# Side chains at a nanobody interface with a histidine kinase

The target is a histidine kinase, possibly a single domain of it: MSAETLAAHIRSLDAGELRSVVHYDGDDYDVVFKSNRVDEEFTDAEYEEVAKHLVLKGLDDGFEQPEFARFGHLDATVRWFHGVVAVQVPLDDWSGVIVSFDRDSITDTSALVEEILAFLEDGFHDGAESDGTAEEVAEEFAAEFEDSQ

The starting binder is a nanobody, numbered sequentially along its chain: EVQLVESGGGVVQPGGSLRLSCAASGFTFSSNHMYWYRQAAGIERELIASILPSGHITYVKSVKGRFTISRDNSENTMYLQMNSLRAEDTGLYYCAKLIDFDGKVKYYEVDDLHYWGQGTLVTVSS

A model of the two together, with the target as the first chain:
Amino acid sequence: MSAETLAAHIRSLDAGELRSVVHYDGDDYDVVFKSNRVDEEFTDAEYEEVAKHLVLKGLDDGFEQPEFARFGHLDATVRWFHGVVAVQVPLDDWSGVIVSFDRDSITDTSALVEEILAFLEDGFHDGAESDGTAEEVAEEFAAEFEDSQ
Amino acid sequence: EVQLVESGGGVVQPGGSLRLSCAASGFTFSSNHMYWYRQAAGIERELIASILPSGHITYVKSVKGRFTISRDNSENTMYLQMNSLRAEDTGLYYCAKLIDFDGKVKYYEVDDLHYWGQGTLVTVSS
Repeated sequence: MSAETLAAHIRSLDAGELRSVVHYDGDDYDVVFKSNRVDEEFTDAEYEEVAKHLVLKGLDDGFEQPEFARFGHLDATVRWFHGVVAVQVPLDDWSGVIVSFDRDSITDTSALVEEILAFLEDGFHDGAESDGTAEEVAEEFAAEFEDSQ
Repeated sequence: EVQLVESGGGVVQPGGSLRLSCAASGFTFSSNHMYWYRQAAGIERELIASILPSGHITYVKSVKGRFTISRDNSENTMYLQMNSLRAEDTGLYYCAKLIDFDGKVKYYEVDDLHYWGQGTLVTVSS
């Protein structure tokens, strides 16, 4: 999975003004993308605190809740702030992606969430080798990696 | 080296149809997100459609129902079937693929995030 590629895909779709993409794994996180607007509004240190708190909320959502078991897995959480919409997608119990947008720029939030989910279902093979000879090897590695873990 | 070569453009009357092709090489086609863009004179390139490796497809509203994107992974080729063409569909049509990232995506403009073909011209006029 590459959060950089997710950010590039979302920007290519032009479905809203992308603010940030954060990838987290446990309490470690990486702010993969920040827009120029975010850079103008926040110092790097200030935005690291924003990212940290979004990650903490995402970790809380990532854990299985017995009360919701009959709903199936939680695929995404959408947080609607006055100026920002943040979409959190857990990848597993301890990891996930948080994608945020300028609220006024989104025309169809459910379509946007579905695009993010569709991308992330493909993302585990994007450790991509750029030449065509790697296709079969990449599939083999992905399958063997899953079997050996 | 990534290469994308569009073909199938031409002159057609309103209401007509064209089928565009994008022949791809230099990367693993079947595992890559592919895009069609177009550019009319005096405006920036605009997304038309995307197709993901999983088969998930997105269209912009102005072409939905009239255009069909598809891919043939065995031929390393993406297609755009364009039906019910209108004068406003006139423009240069590009296929695109995202670059291979090894750095910070934030420092790229959208045009710089893609490899582009040379484009194929579609003219819709009576």

All structures here are computer models, and the effects on binding are predicted from them, not measured.

## The binding loops and the target's helices

Does Ser54Arg, in the binder's CDR2 loop, make it bind more tightly or more loosely than the starting design? More tightly, the prediction says. Serine hydrogen-bonds to target Asp122 through both side chain and backbone, while arginine keeps the backbone bond and lies against Asp122. Its positive charge probably suits this acidic neighborhood, and Arg54 is carried forward.

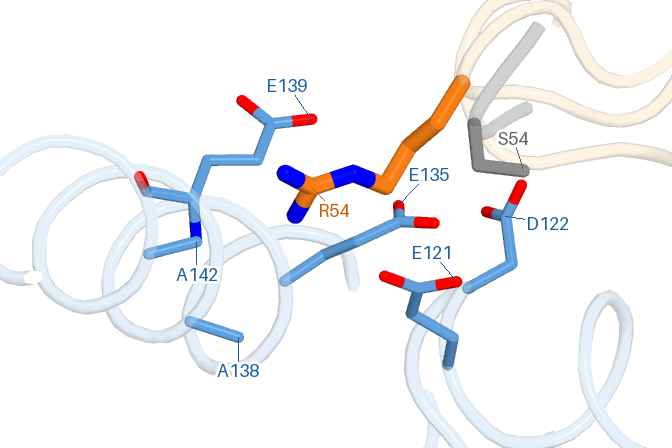
Ser54Arg near target Glu121, Asp122, Glu135 and Glu139, with the old binder overlaid on the new pose, the old side chain gray, the new one orange and target residues blue. Here and below, any dashes link polar atoms that lie close in one sampled model; some don't hold up in repeat predictions, and the text doesn't count them.

Is binding enhanced by His33Tyr in CDR1? No, predicted binding is essentially unaltered. Both rings touch target Met1 and Phe119, but tyrosine exchanges contact with His9 for Thr5, and binder Leu52 reaches target Phe119. The trade appears even, so this step leaves histidine in place.

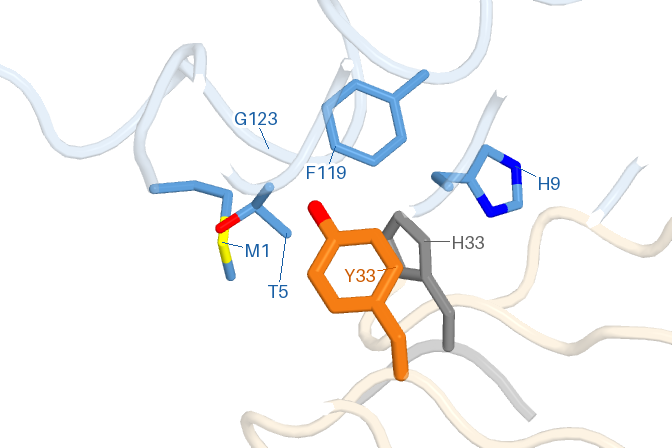
His33Tyr beside target Met1, Thr5, His9 and Phe119.

Would Leu113Trp in CDR3 tighten or loosen the grip on the target? It is predicted to loosen it greatly. Leucine rests against target Ala8 and Arg11, whereas the tryptophan variant cannot be placed reliably on the target. The large double ring may not fit so close to the helix, and Leu113 stays.

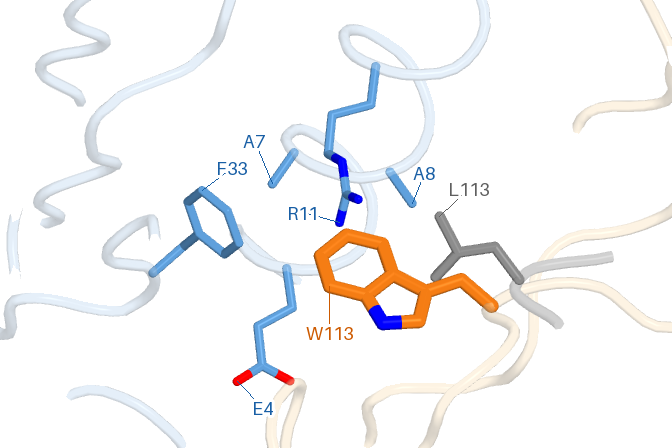
Leu113Trp with target Glu4, Ala7, Ala8, Arg11 and Phe33.

Does the His33Leu variant bind more tightly or more loosely than the best design so far? More tightly, as modelled. Leucine keeps the contacts with target His9 and Phe119 and lets go of Met1. Elsewhere, binder Leu52 meets target Phe119, Arg54 hydrogen-bonds to target His125, and the Gly103 backbone bonds to target Glu4. Since tyrosine brings no benefit, a compact nonpolar side chain may settle here better than either ring. Leu33 joins Arg54.

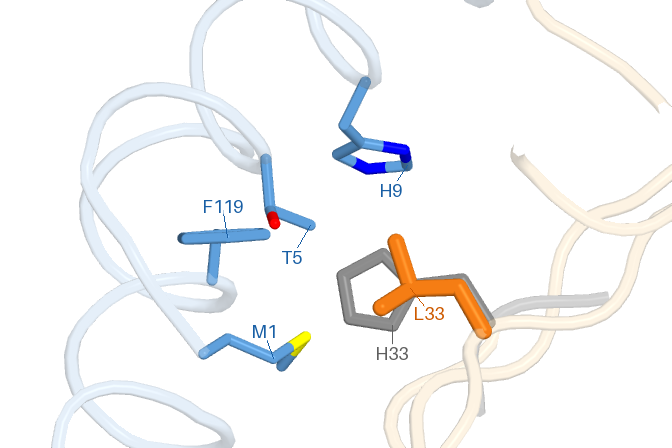
His33Leu among target Met1, Thr5, His9 and Phe119.

Is binding enhanced by Tyr108Ala in CDR3? No, it is computed to be much the same. Tyrosine hydrogen-bonds through its backbone to target Arg11, while alanine only grazes that residue. Neither the ring nor that bond seems decisive, and the substitution is set aside.

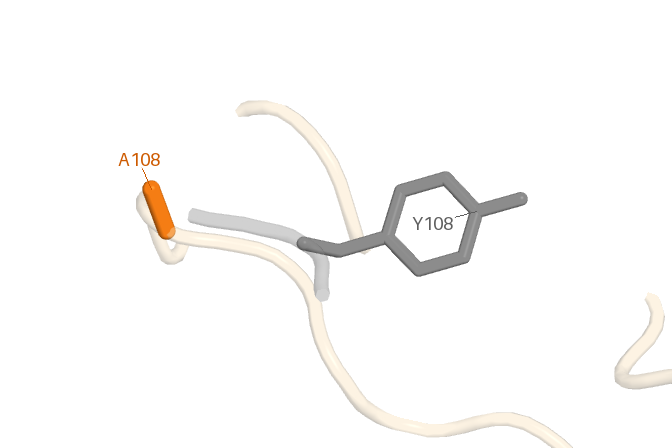
Tyr108Ala, with the old binder overlaid on the new pose and no target residue near enough to draw.

Would Leu52Ile in CDR2 tighten or loosen the grip? Neither, by prediction. Isoleucine retains the contact with target Asp122 but misses Phe119, and the hydrogen bonds from binder Arg54 to target His125 and from binder Gly103 to target Glu4 disappear. These contacts arrive with Leu33, so their loss at no clear cost suggests that they alone do not explain its benefit. Leu52 remains.

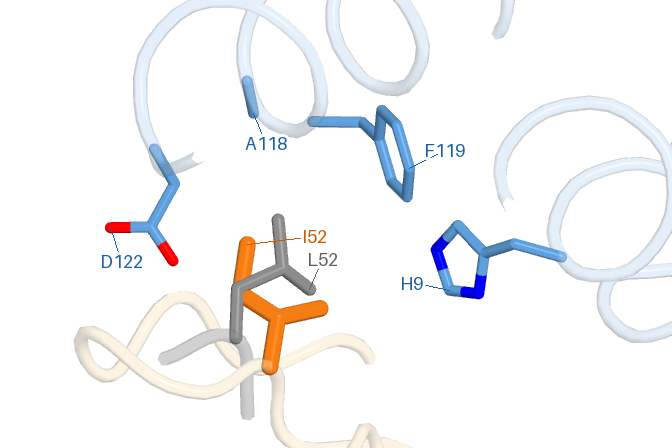
Leu52Ile near target His9, Ala118, Phe119 and Asp122.

## Around target Glu4, and a site in CDR1

Does Phe101Val in CDR3 make the nanobody bind more tightly or more loosely? It is expected to bind more tightly. Phenylalanine lies against target Glu4 and Ala8, and valine against Glu4 and Thr5. Binder Val105 also gains target Ala7, although Leu113 loses target Arg11 and binder Asp102 approaches the similarly charged Glu4. A smaller hydrophobic side chain may let the loop seat itself better along the helix. Val101 is kept alongside Leu33 and Arg54.

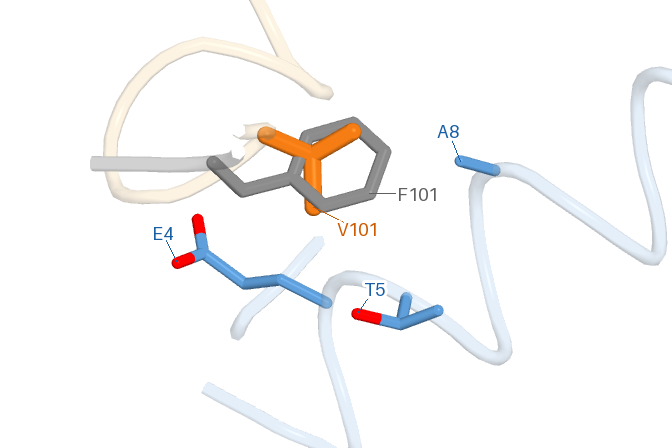
Phe101Val beside target Glu4, Thr5 and Ala8.

Is binding enhanced by Gly103Pro? No, predicted binding is diminished. Glycine makes a backbone hydrogen bond to target Glu4, which proline scarcely reaches. Binder Val101 loses target Thr5 and Val105 loses Glu4, although Leu113 regains target Arg11 and Asp102 no longer crowds Glu4. Proline has no backbone NH and restricts how a chain bends, either of which could disturb this loop. Gly103 stays.

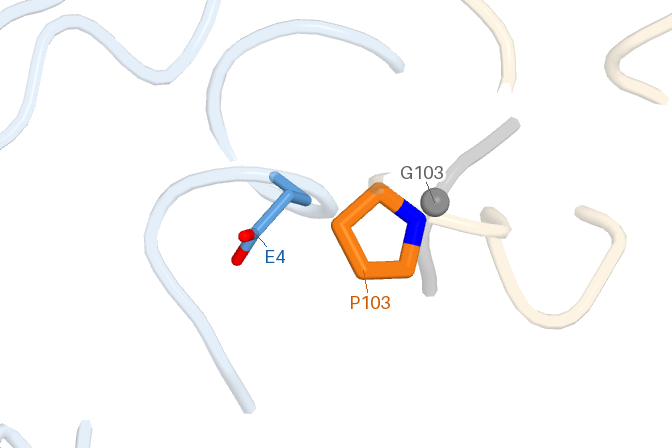
Gly103Pro next to target Glu4.

Would Phe29Val in CDR1 tighten or loosen the grip? Likely neither, according to the models. Neither side chain makes a lasting contact with the target, which may explain the indifference. Binder Leu33 gains target Thr5 while Thr58 loses target Leu13, and the best design so far is unchanged.

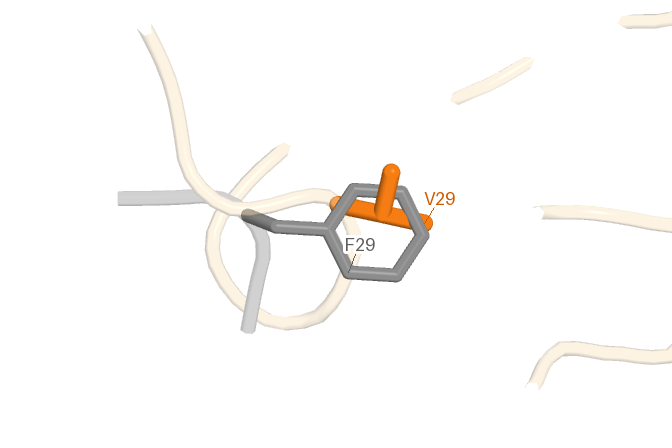
Phe29Val, with no target residue close enough to show.

## CDR3 along the target's first helix and nearby strand

Does the His114Phe variant bind more tightly or more loosely than the best design so far? More loosely, in the prediction. Histidine hydrogen-bonds to target Ser12, whereas phenylalanine can only rest against it. Binder Tyr35 also stops packing against Ser12, and Thr58 loses target Leu13. The serine hydroxyl appears to prefer a polar partner, so His114 is retained.

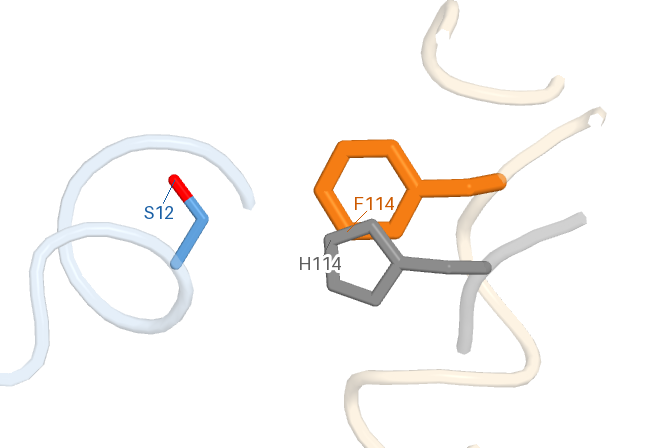
His114Phe next to target Ser12.

Is binding enhanced by Leu113Phe? No, it is computed to be diminished. Leucine now touches only target Ala8. Phenylalanine adds Arg11, and binder Lys106 gains target Phe33, so the contacts do not explain the decline. Together with the tryptophan result, this step suggests that aromatic bulk fits poorly here, and leucine stays.

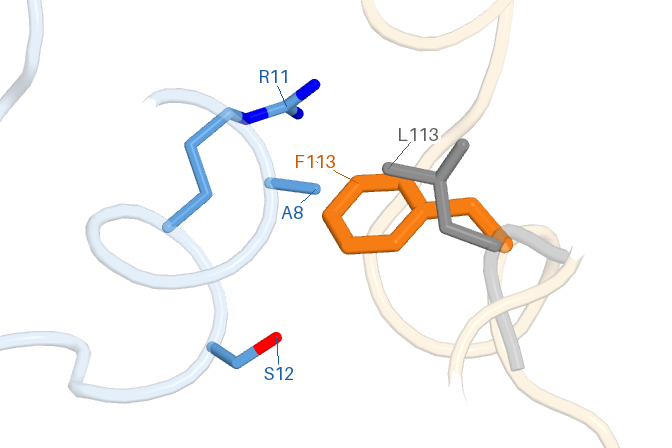
Leu113Phe with target Ala8, Arg11 and Ser12.

Would Val105Arg tighten or loosen the grip? Loosen it, the models indicate. Valine nestles among target Glu4, Ala7, Ala8 and Phe33, with a backbone hydrogen bond to Arg11. Arginine holds no consistent contact, and binder Val101 loses target Thr5 while Gly103 loses its bond to Glu4. A long, charged side chain probably cannot occupy this small, largely nonpolar niche between helix and strand. Val105 remains.

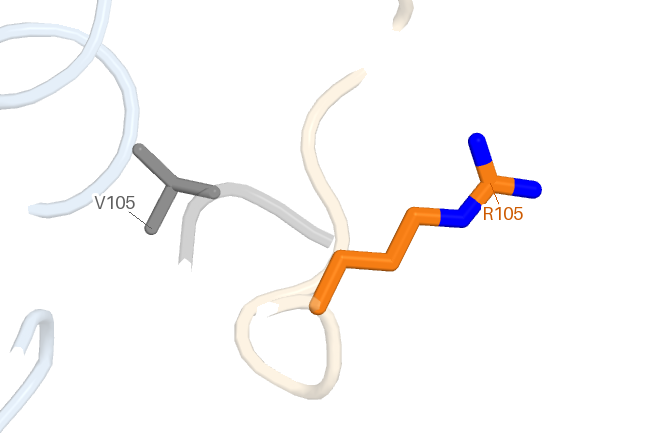
Val105Arg, with the old binder overlaid on the new pose and no target residue within drawing range.

Does Lys106His make the nanobody bind more tightly or more loosely? More loosely is the prediction. Lysine sits near target Lys34, an apparently unfavorable pairing of positive charges, and histidine replaces this with a contact to target Phe33. That looks helpful, so the contacts leave the result unexplained. The substitution is dropped.

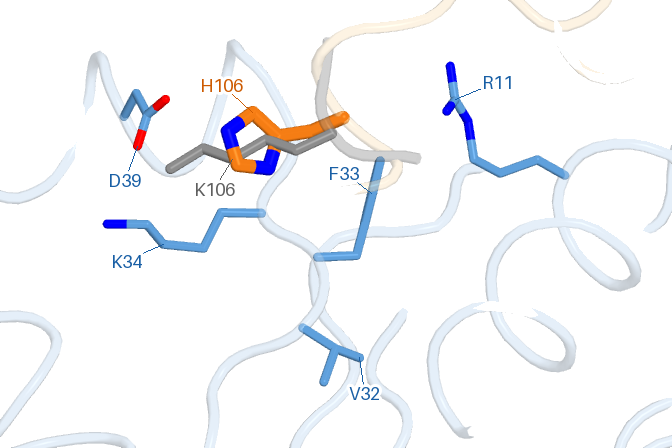
Lys106His near target Arg11, Phe33, Lys34 and Asp39.

Is binding enhanced by Val101Asn? No, modelled binding is diminished. Asparagine keeps target Glu4 but loses Thr5. Binder Thr58 also loses target Leu13, although Lys106 and Leu113 gain target Phe33 and Arg11, respectively. With valine ahead of both phenylalanine and asparagine, the position seems to favor a side chain that is both small and nonpolar. Val101 stays.

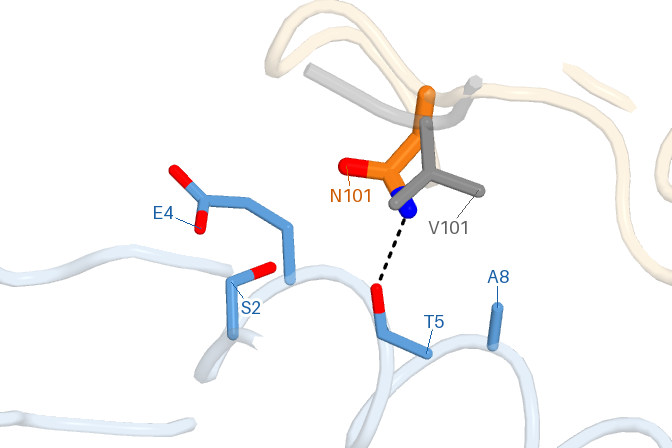
Val101Asn beside target Ser2, Glu4, Thr5 and Ala8.

Would Leu98Asp tighten or loosen the grip? It is expected to loosen it sharply. Leucine covers target Ala8, while the aspartate variant yields no trustworthy bound arrangement. Burying a charge against a methyl group means shedding water without gaining a polar partner, a plausible cause here. Leu98 is retained.

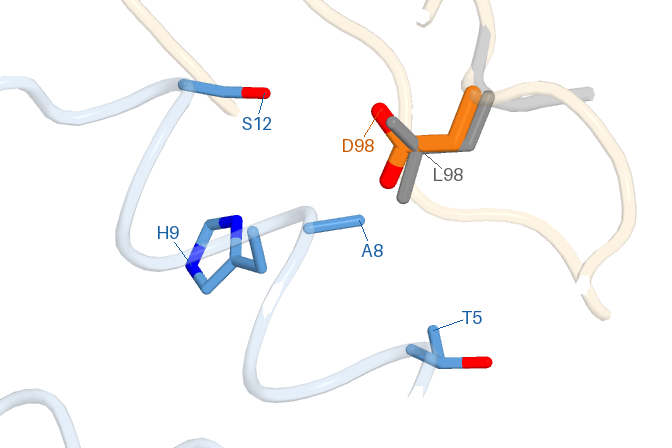
Leu98Asp, with the variant overlaid on the earlier design's pose, near target Thr5, Ala8, His9 and Ser12.

## Near target Glu115 and Lys34

Does His56Met in CDR2 give tighter or looser binding than the best design so far? Far looser, as predicted. Histidine hydrogen-bonds to target Glu115 and rests on Ala118, whereas methionine merely brushes Ala118 and Asp122. Methionine's side chain cannot donate a hydrogen bond to the glutamate, which probably accounts for much of the loss. His56 stays.

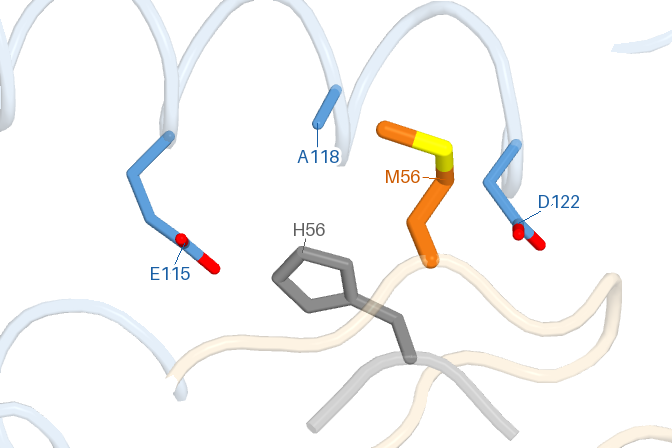
His56Met with target Glu115, Ala118 and Asp122.

Is binding enhanced by Lys106Phe? No, the computed binding is diminished. Phenylalanine removes the like-charge pairing and lies against target Phe33 and Lys34, but binder Val101 loses target Thr5 and Gly103 loses its bond to target Glu4. Histidine falls short without those losses, so they are unlikely to be the whole reason. Lysine's flexibility or its charge near target Asp39 may matter, and it is kept.

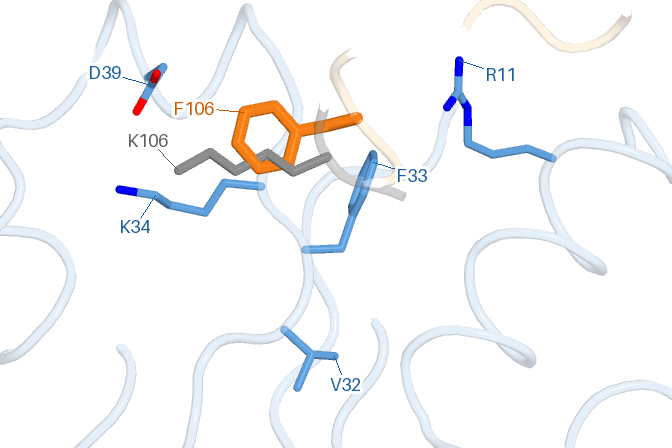
Lys106Phe near target Arg11, Phe33, Lys34 and Asp39.

## The interface as a whole

The best design overall carries His33Leu, Ser54Arg and Phe101Val. Its interface is modelled with confidence, and it is predicted to bind far better than the starting nanobody.

Its sequence is: EVQLVESGGGVVQPGGSLRLSCAASGFTFSSNLMYWYRQAAGIERELIASILPRGHITYVKSVKGRFTISRDNSENTMYLQMNSLRAEDTGLYYCAKLIDVDGKVKYYEVDDLHYWGQGTLVTVSS

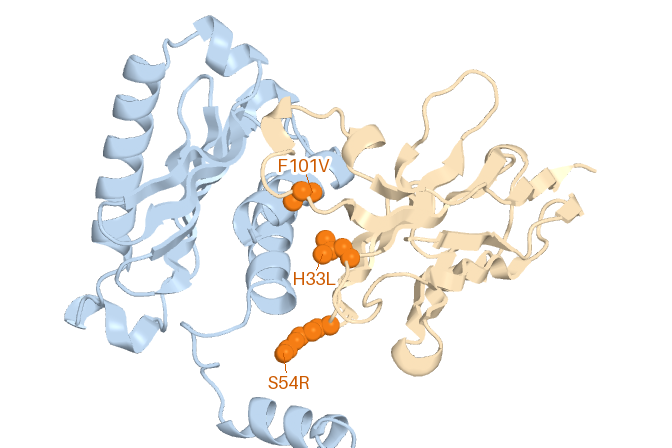
The final complex, with the target pale blue, the binder pale orange and the side chains from His33Leu, Ser54Arg and Phe101Val as orange spheres.

Along the target's first helix, the predictions favor aliphatic binder side chains of modest size: Leu98 and Leu113 on Ala8, Val101 on Glu4 and Thr5, Val105 between the helix and Phe33, and Leu33 bridging His9 and Phe119. Polar sites favor complementary partners, with binder His56 bonding to target Glu115, His114 to target Ser12, and Arg54 lying against target Asp122. Binder Tyr35, Tyr37, Leu47 and Thr58 also make contacts, but their preferences are untested, while positions 29, 52 and 108 tolerate the substitutions tried.

The predictions argue against aromatic rings at binder positions 106 and 113, a bulky or polar residue at 101, aspartate at 98, arginine at 105, proline at 103, and nonpolar replacements for the histidines at 56 and 114. On this target, they favor a side chain of fitting size and chemistry over one that simply touches more residues.